# Substitutions in an antibody Fv against a biotin-requiring enzyme

Our target is a biotin-requiring enzyme from Eubacteriales, or possibly one domain of it: MKTYKITVNGKVYEVTVEEASANETASVKAAPAAPVSSGSSADEKIEAPIQGTILSMKVQAGSVVKKGQILAILEAMKLENEIVSPFDGTVSSVSAKDGQVVDSGALLLTIAAK

Our starting Fv, with each chain numbered sequentially, is: VH: QVQLVQSGAEVKKPGSSVKVSCKASGGTLDFYRISWVRQAPGQGLEWMGWIIRFYGMINYAQKFQGRVIITADESSNTAYMELNSLKSEDTAVYYCAKGGPGDNNPGDDGGSDNLAIWGQGTMVTVSS VL: DIVLTQTPLSLPVSLGDQASISCRSSQSLLHSNGNTYLHWYLQKPGQSPKLLIYKVSNRASGVPDRFSGSGSGTDFTLKISRVEAEDLGVYFCSQSLDHTSITFGAGTKLELK

This is the structural model for those sequences.
């Protein structure tokens, strides 16, 4: 069990992450903290293009998406930026949350491309 | 690994324009930040701007606003920097450089906010 | 624009020496996401710049562990524990806190005595 400090909208939170045996019970609730990396060579990462704040995630695991579909809204430089899908596919995991402050390159979600 | 290959050296007269190309191989440039940085002879580095073609995101350094145009072409996997109204002080080596989505893999070096991969540079000489 | 001031501008060394280069920012480079956006580049003679250190202290791929970065807020240091001939060149610090205004220090030339 590990404790981390996370900044959300300028506020610091302490969170505790449970490790390890989630894999044995993962059939019940696998998605939240450890994105499924099935098809590891086929899944495409969607990463934040710039640092900023995730205002909203527009998709969830299992969402079918088309090229150009809005996946998330990222606020940077006081502007809302639409993060769109580069291809058709199915969202395999979602790592980012509404209100999350991210670095450029932070993983937002993965897509199993069609 | 992505590699960046730039167009050849150019000699220009004052008042003309130059357009430098930067072709990516080993990956598409569409989703990466492509930055342009110049270096006058014997001088330091000066950022000019960047583009992320897929998201339509473009930023120019204030010094170059109105004189620089940065574009990218998906079909040729090539970024371009055009500098207009050239003066002798624009004599420099012009570099393109890739930042990229940062997943902290050894080849990507910590995200798109740095300049991890550089082209070879293009010498532009402006003389009358 | 955020101004980066490097000192010294020239640093003569003997091979095997320790070297230390300072970069001072006109304002904090700490982002609300907890990262500090200060980077170091080396430009060897006749070559393109090469990333050495990103976000203060992370060595880029292939950079020897004799290179280390440190600092916080506005004051940053690059150290080379034992200078080798391949380390000679010009070192630049750079900041990318606001990606609409990226700036570089003036450079520090690491050269033999």

Every structure and outcome here is a computed prediction, and no binding has been measured.

## Step 1: heavy Y55F + light D98E + light H99N

We begin with heavy Y55F + light D98E + light H99N, a large predicted loss. In the starting design, our parent, heavy Y55 rests against target P49, I83 and V84. Light H99 meets target I50, A76 and M77, while light D98 only grazes that methionine. The variant cannot be placed reliably, so we cannot tell whether the missing hydroxyl, the longer acid or the lost histidine ring matters.

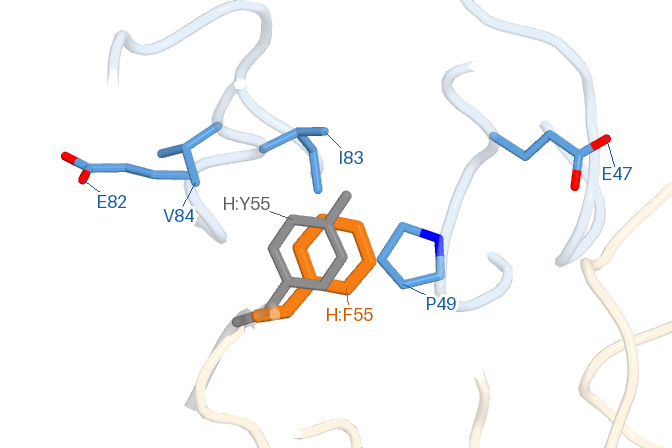
Heavy Y55F overlaid on the parent's pose near target P49, I83 and V84, with the old side chain gray, the new one orange and target residues blue. These views use one predicted model apiece and draw its polar contacts as dashes; only those that persist from model to model count as bonds in the text.

## Step 2: heavy D113N + light Y37R + light S96R

Heavy D113N + light Y37R + light S96R is predicted to be very damaging. Heavy D113 hydrogen-bonds to target S104 but lies near the like charge of target D103. Light Y37 contacts target Q51 and bonds to D103, and the light S96 backbone bonds to target Q51. Added positive charge looks suitable here, yet no dependable pose emerges. Perhaps two arginines crowd the site.

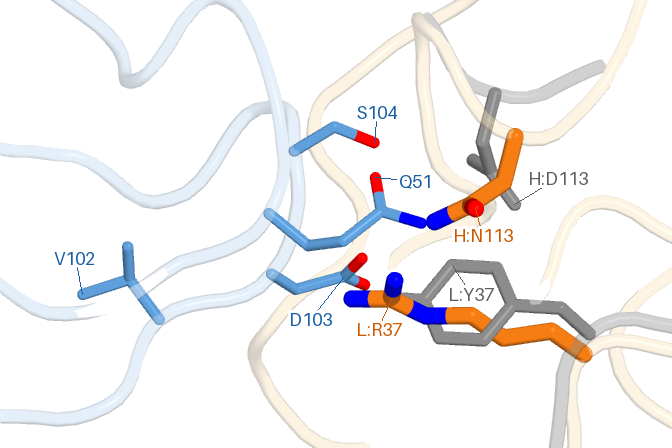
Light Y37R + heavy D113N overlaid on the parent's pose, with target Q51, D103 and S104.

## Step 3: heavy R33L

Heavy R33L gives a large predicted gain and becomes the parent. The arginine only brushes target P49, and the leucine only brushes target I50. The Fv repositions: heavy W50 trades target I50 for M77, and heavy M57 leaves target P49. This substitution alone produces the gain, although the contacts do not explain its size.

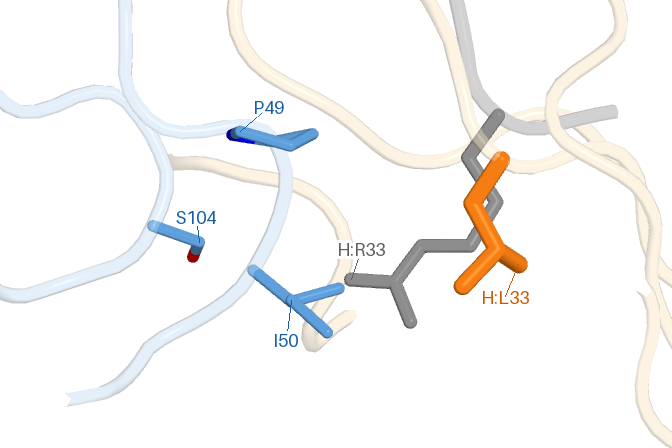
Heavy R33L beside target P49, I50 and S104.

## Step 4: heavy G111H + heavy S112G + light S32A + light S96Q

With heavy G111H + heavy S112G + light S32A + light S96Q, predicted binding is improved, and all four carry forward. Where glycine offered little surface, heavy H111 lies against target P49, S104 and G105. Heavy G112 gives up serine's hydrogen bond to the target P49 backbone. Light A32 still skims target V101, and light Q96 keeps the backbone bond to target Q51. The added ring plausibly helps, but we never see it alone.

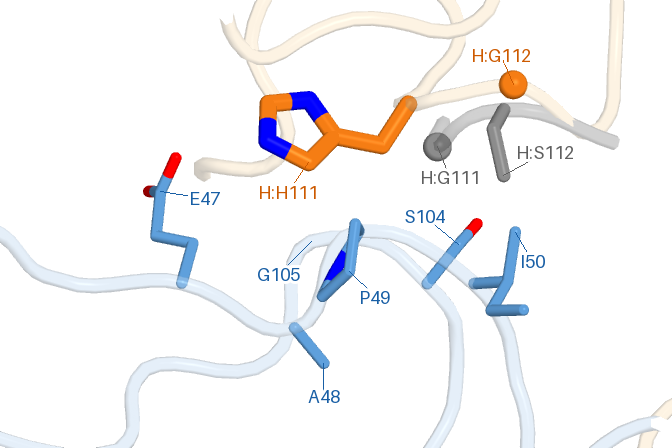
Heavy G111H + heavy S112G near target P49, S104 and G105.

## Step 5: heavy F54D + heavy D113K + light Y37T

Heavy F54D + heavy D113K + light Y37T greatly underperforms the parent in silico. Heavy F54 covers target V84, S85 and P86, light Y37 contacts target Q51 and bonds to D103, and heavy D113 now has no consistent partner. The variant has no reliable placement. Replacing two contacting aromatic rings with short polar groups is a likely cause, though the charge reversal may contribute.

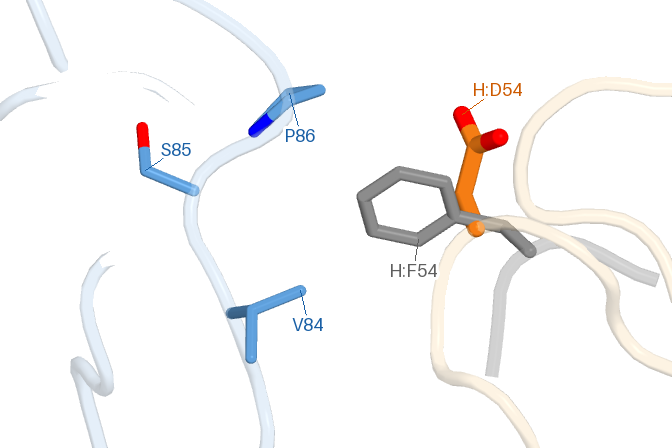
Heavy F54D with target V84, S85 and P86.

## Step 6: light N33F

Light N33F is predicted to be very harmful. The asparagine fits against target V101 and V102 and hydrogen-bonds to the latter's backbone. Phenylalanine's ring cannot make that bond and settles against target Q51 and V101. As the Fv moves, light Y37 gains packing with target D103, but light Q96 loses its bond to target Q51. This spot seems to prefer a small polar amide.

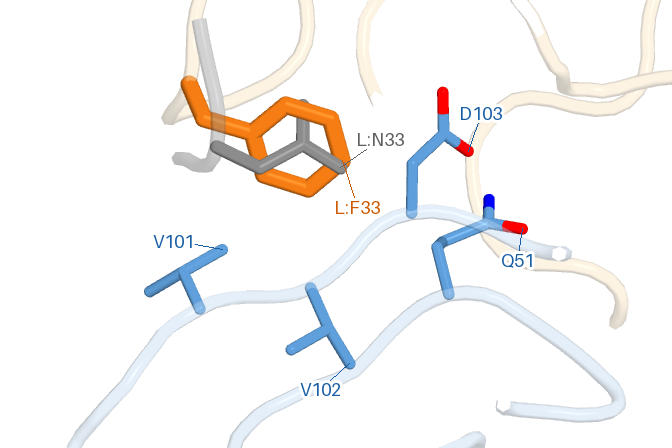
Light N33F among target Q51, V101 and V102.

## Step 7: heavy Y55K

Heavy Y55K sharply reduces predicted binding. Tyrosine's contacts with target P49, I83 and V84 give way to a hydrogen bond with the target E82 backbone. In the altered pose, heavy Y32 reaches target E47, but heavy F54 leaves target P86, light H31 leaves target Q51, and light N33 loses its bond to target V102. A flexible, charged chain appears to be a poor cover for this nonpolar patch.

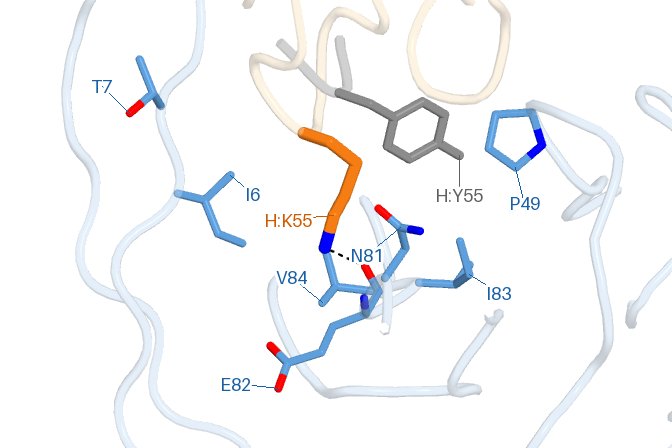
Heavy Y55K near target P49, E82, I83 and V84.

## Step 8: heavy R53S + light H31I + light A32I

Next comes heavy R53S + light H31I + light A32I, a large predicted loss. Heavy position 53 has no stable contact either way. Light I31 scarcely reaches target Q51, against which histidine rested, and light I32 loses a marginal contact with target V101. The Fv shifts, light N33 switches its hydrogen bond from target V102 to Q51, and light Q96 loses its own. The branched side chains may be disturbing this polar network.

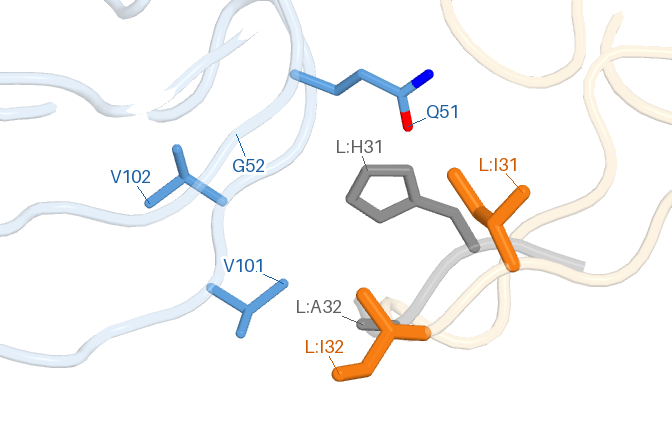
Light H31I + light A32I beside target Q51, G52, V101 and V102.

## Step 9: heavy Y55R + light H31G + light A32D + light D98G

Heavy Y55R + light H31G + light A32D + light D98G is predicted to be severely damaging. Light A32 and D98 make only glancing contacts, but light H31 leans on target Q51, and heavy Y55 covers target P49, I83 and V84. We get no trustworthy pose. The result echoes lysine at heavy 55, although we cannot single out the arginine.

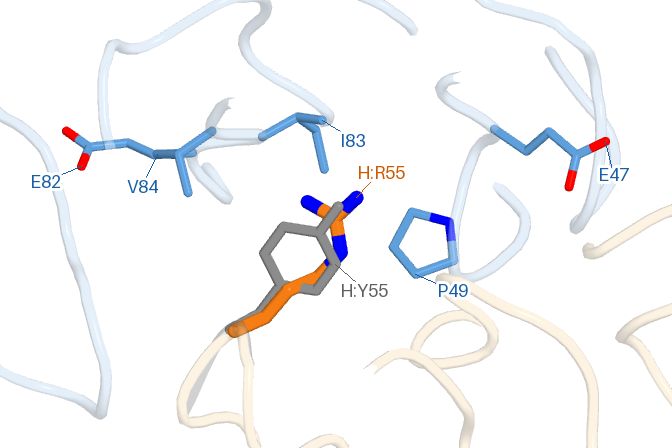
Heavy Y55R overlaid on the parent's pose, with target P49, I83 and V84.

## Step 10: heavy H111G + heavy G112D + light L97K

With heavy H111G + heavy G112D + light L97K, predicted binding is reduced. Histidine's packing against target P49, S104 and G105 is replaced by faint contacts, and heavy D112 finds no regular partner. Light K97 retains the bond to target Q51, which uses the binder's backbone. This fits a useful role for heavy H111, though either new charge could also carry a cost.

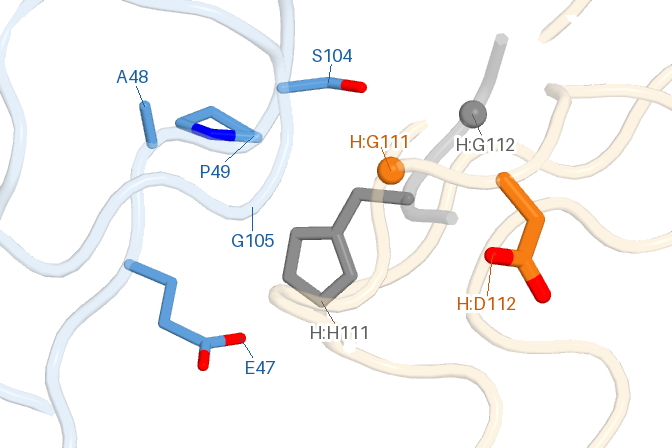
Heavy H111G + heavy G112D near target P49, S104 and G105.

## Step 11: heavy R53T + heavy D113H + light T100W

In silico, heavy R53T + heavy D113H + light T100W underperforms by a wide margin. Neither heavy position engages the target consistently, before or after, and light W100 meets target M77 just as threonine does. The pose changes, possibly to accommodate the bulky indole, but the contacts leave the loss unexplained.

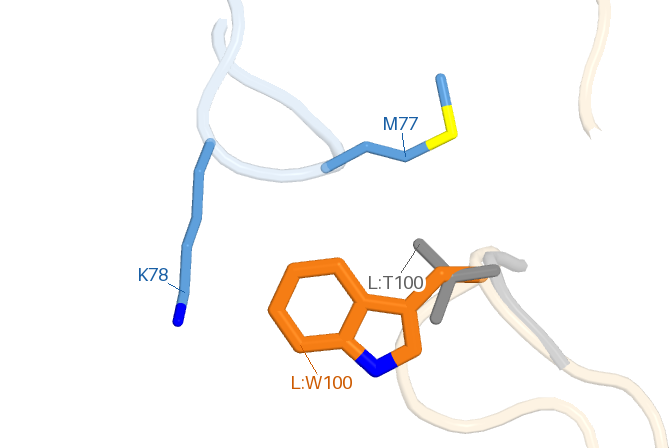
Light T100W beside target M77 and K78.

## Step 12: heavy F31M + heavy G102P + heavy D103R + light D98T

Heavy F31M + heavy G102P + heavy D103R + light D98T is predicted to be harmful. Heavy M31 loses the ring's contact with target P86. The binder's own heavy D103 bonds through its backbone to target E47, despite their like charges. Arginine loses that bond and approaches target K45, apparently trading one repulsion for another. Heavy 102 and light 98 stay peripheral.

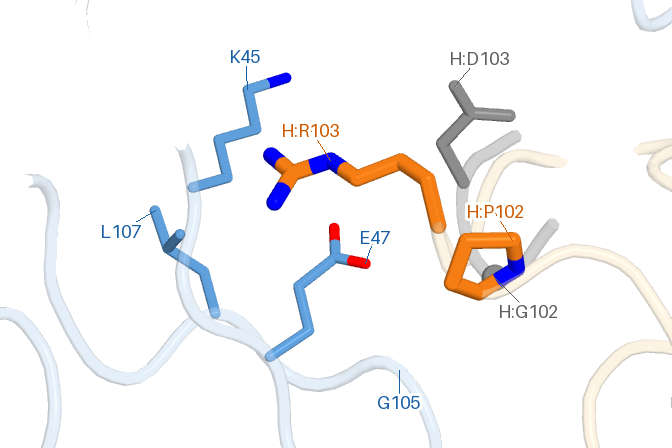
Heavy D103R + heavy G102P near target K45, E47 and G105, with the parent overlaid on the new pose.

## Step 13: light Y37R

Now take light Y37R alone: a large predicted loss. Tyrosine lies against target Q51 and hydrogen-bonds to target D103, whereas arginine hydrogen-bonds to the glutamine and forms a salt bridge with the aspartate. That sounds attractive, but the Fv moves, neighboring bonds rearrange, and light Q96 loses its bond to target Q51. The ring's fit seems to count for more than an extra charge pair.

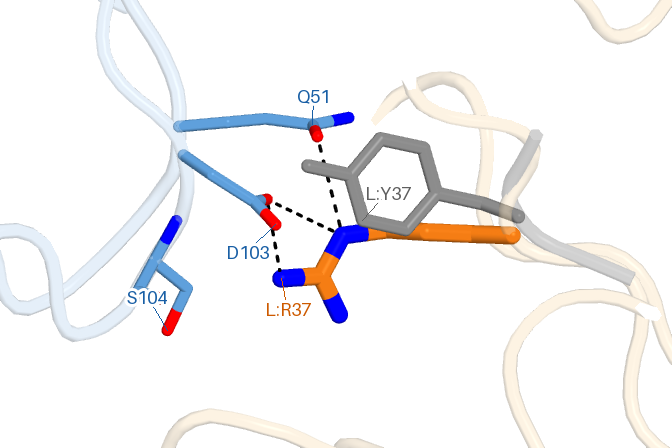
Light Y37R near target Q51 and D103, with the parent overlaid on the new pose.

## Step 14: heavy F31K + heavy L33R + light A32S

Heavy F31K + heavy L33R + light A32S is predicted to be advantageous and becomes the parent. Heavy K31 exchanges contact with target P86 for a salt bridge to target E44 and a hydrogen bond to the K45 backbone. Heavy R33 bonds to the target P49 backbone, where leucine only grazed I50, and light S32 remains marginal. In the shifted pose, heavy F54 leaves target V84 and gains E44 and I46, while heavy W50 returns to target I50.

Recall that removing this arginine gave a predicted gain earlier. Its value may depend on its neighbors, or the lysine may outweigh its cost.

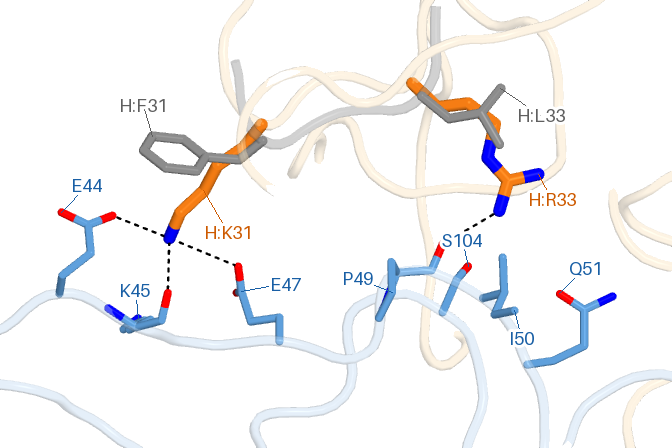
Heavy F31K + heavy L33R near target E44, K45 and P49, with the previous parent overlaid on the new pose.

## Step 15: heavy F54S + heavy G112D + light S32G

Predicted binding is greatly reduced by heavy F54S + heavy G112D + light S32G. Heavy F54 spans target E44, I46, P86 and F87, while serine hardly reaches target V84. The other two positions keep their faint contacts. The Fv moves, and heavy R33 loses its bond to target P49. Losing the ring is the likeliest explanation, as in step 5.

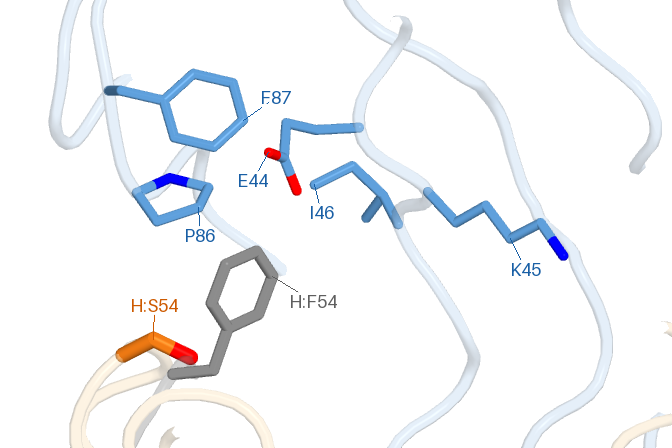
Heavy F54S among target E44, I46, P86 and F87.

## Step 16: heavy M57I

Heavy M57I is predicted to be highly damaging. Methionine lies across target P49 and I50, and with isoleucine no convincing pose remains. Both are hydrophobic, so we may infer that methionine's reach and unbranched shape matter.

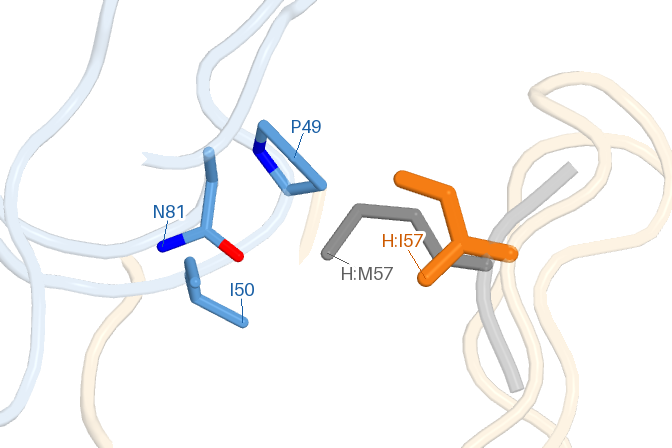
Heavy M57I overlaid on the parent's pose, with target P49, I50 and N81.

## What the predictions favor

The best design comes from step 14 and far outperforms the start in silico. With two positions reverted, it carries heavy F31K + heavy G111H + heavy S112G + light S96Q.

Here is its sequence: VH: QVQLVQSGAEVKKPGSSVKVSCKASGGTLDKYRISWVRQAPGQGLEWMGWIIRFYGMINYAQKFQGRVIITADESSNTAYMELNSLKSEDTAVYYCAKGGPGDNNPGDDGHGDNLAIWGQGTMVTVSS VL: DIVLTQTPLSLPVSLGDQASISCRSSQSLLHSNGNTYLHWYLQKPGQSPKLLIYKVSNRASGVPDRFSGSGSGTDFTLKISRVEAEDLGVYFCSQQLDHTSITFGAGTKLELK

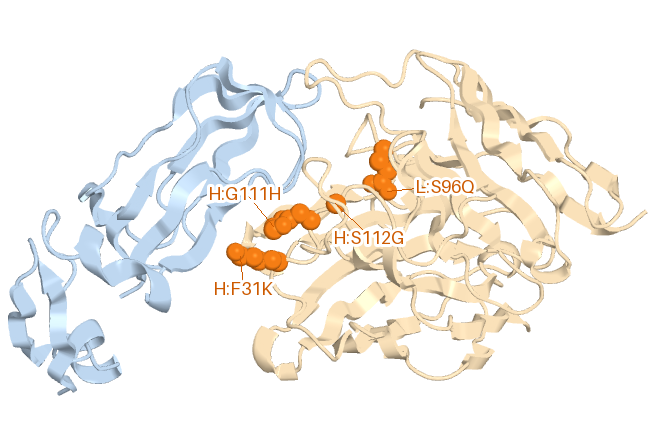
The final complex, with the target pale blue, the binder pale orange and side chains that differ from the start as orange spheres.

So what does this target want? On the heavy chain, the predictions favor well-fitted nonpolar surface: tyrosine at 55 over target P49 and I83, and methionine at 57 over target P49 and I50. Combined substitutions also suggest an aromatic ring at heavy 54, histidine at heavy 111, and lysine at heavy 31 facing target E44.

On the light chain, they favor a precise polar fit, with asparagine at 33 bonding to the target V102 backbone and tyrosine at 37 spanning target Q51 and D103. Light K55 pairs with that aspartate, light H31 and the backbones of light 96 and 97 hold the glutamine, and light H99 covers target I50, A76 and M77.

The predictions argue against replacing the rings at heavy 54, heavy 55 or light 37 with small or charged groups, against branching at heavy 57, and against nonpolar bulk at light 33. A new salt bridge need not repay the loss of a well-fitted ring.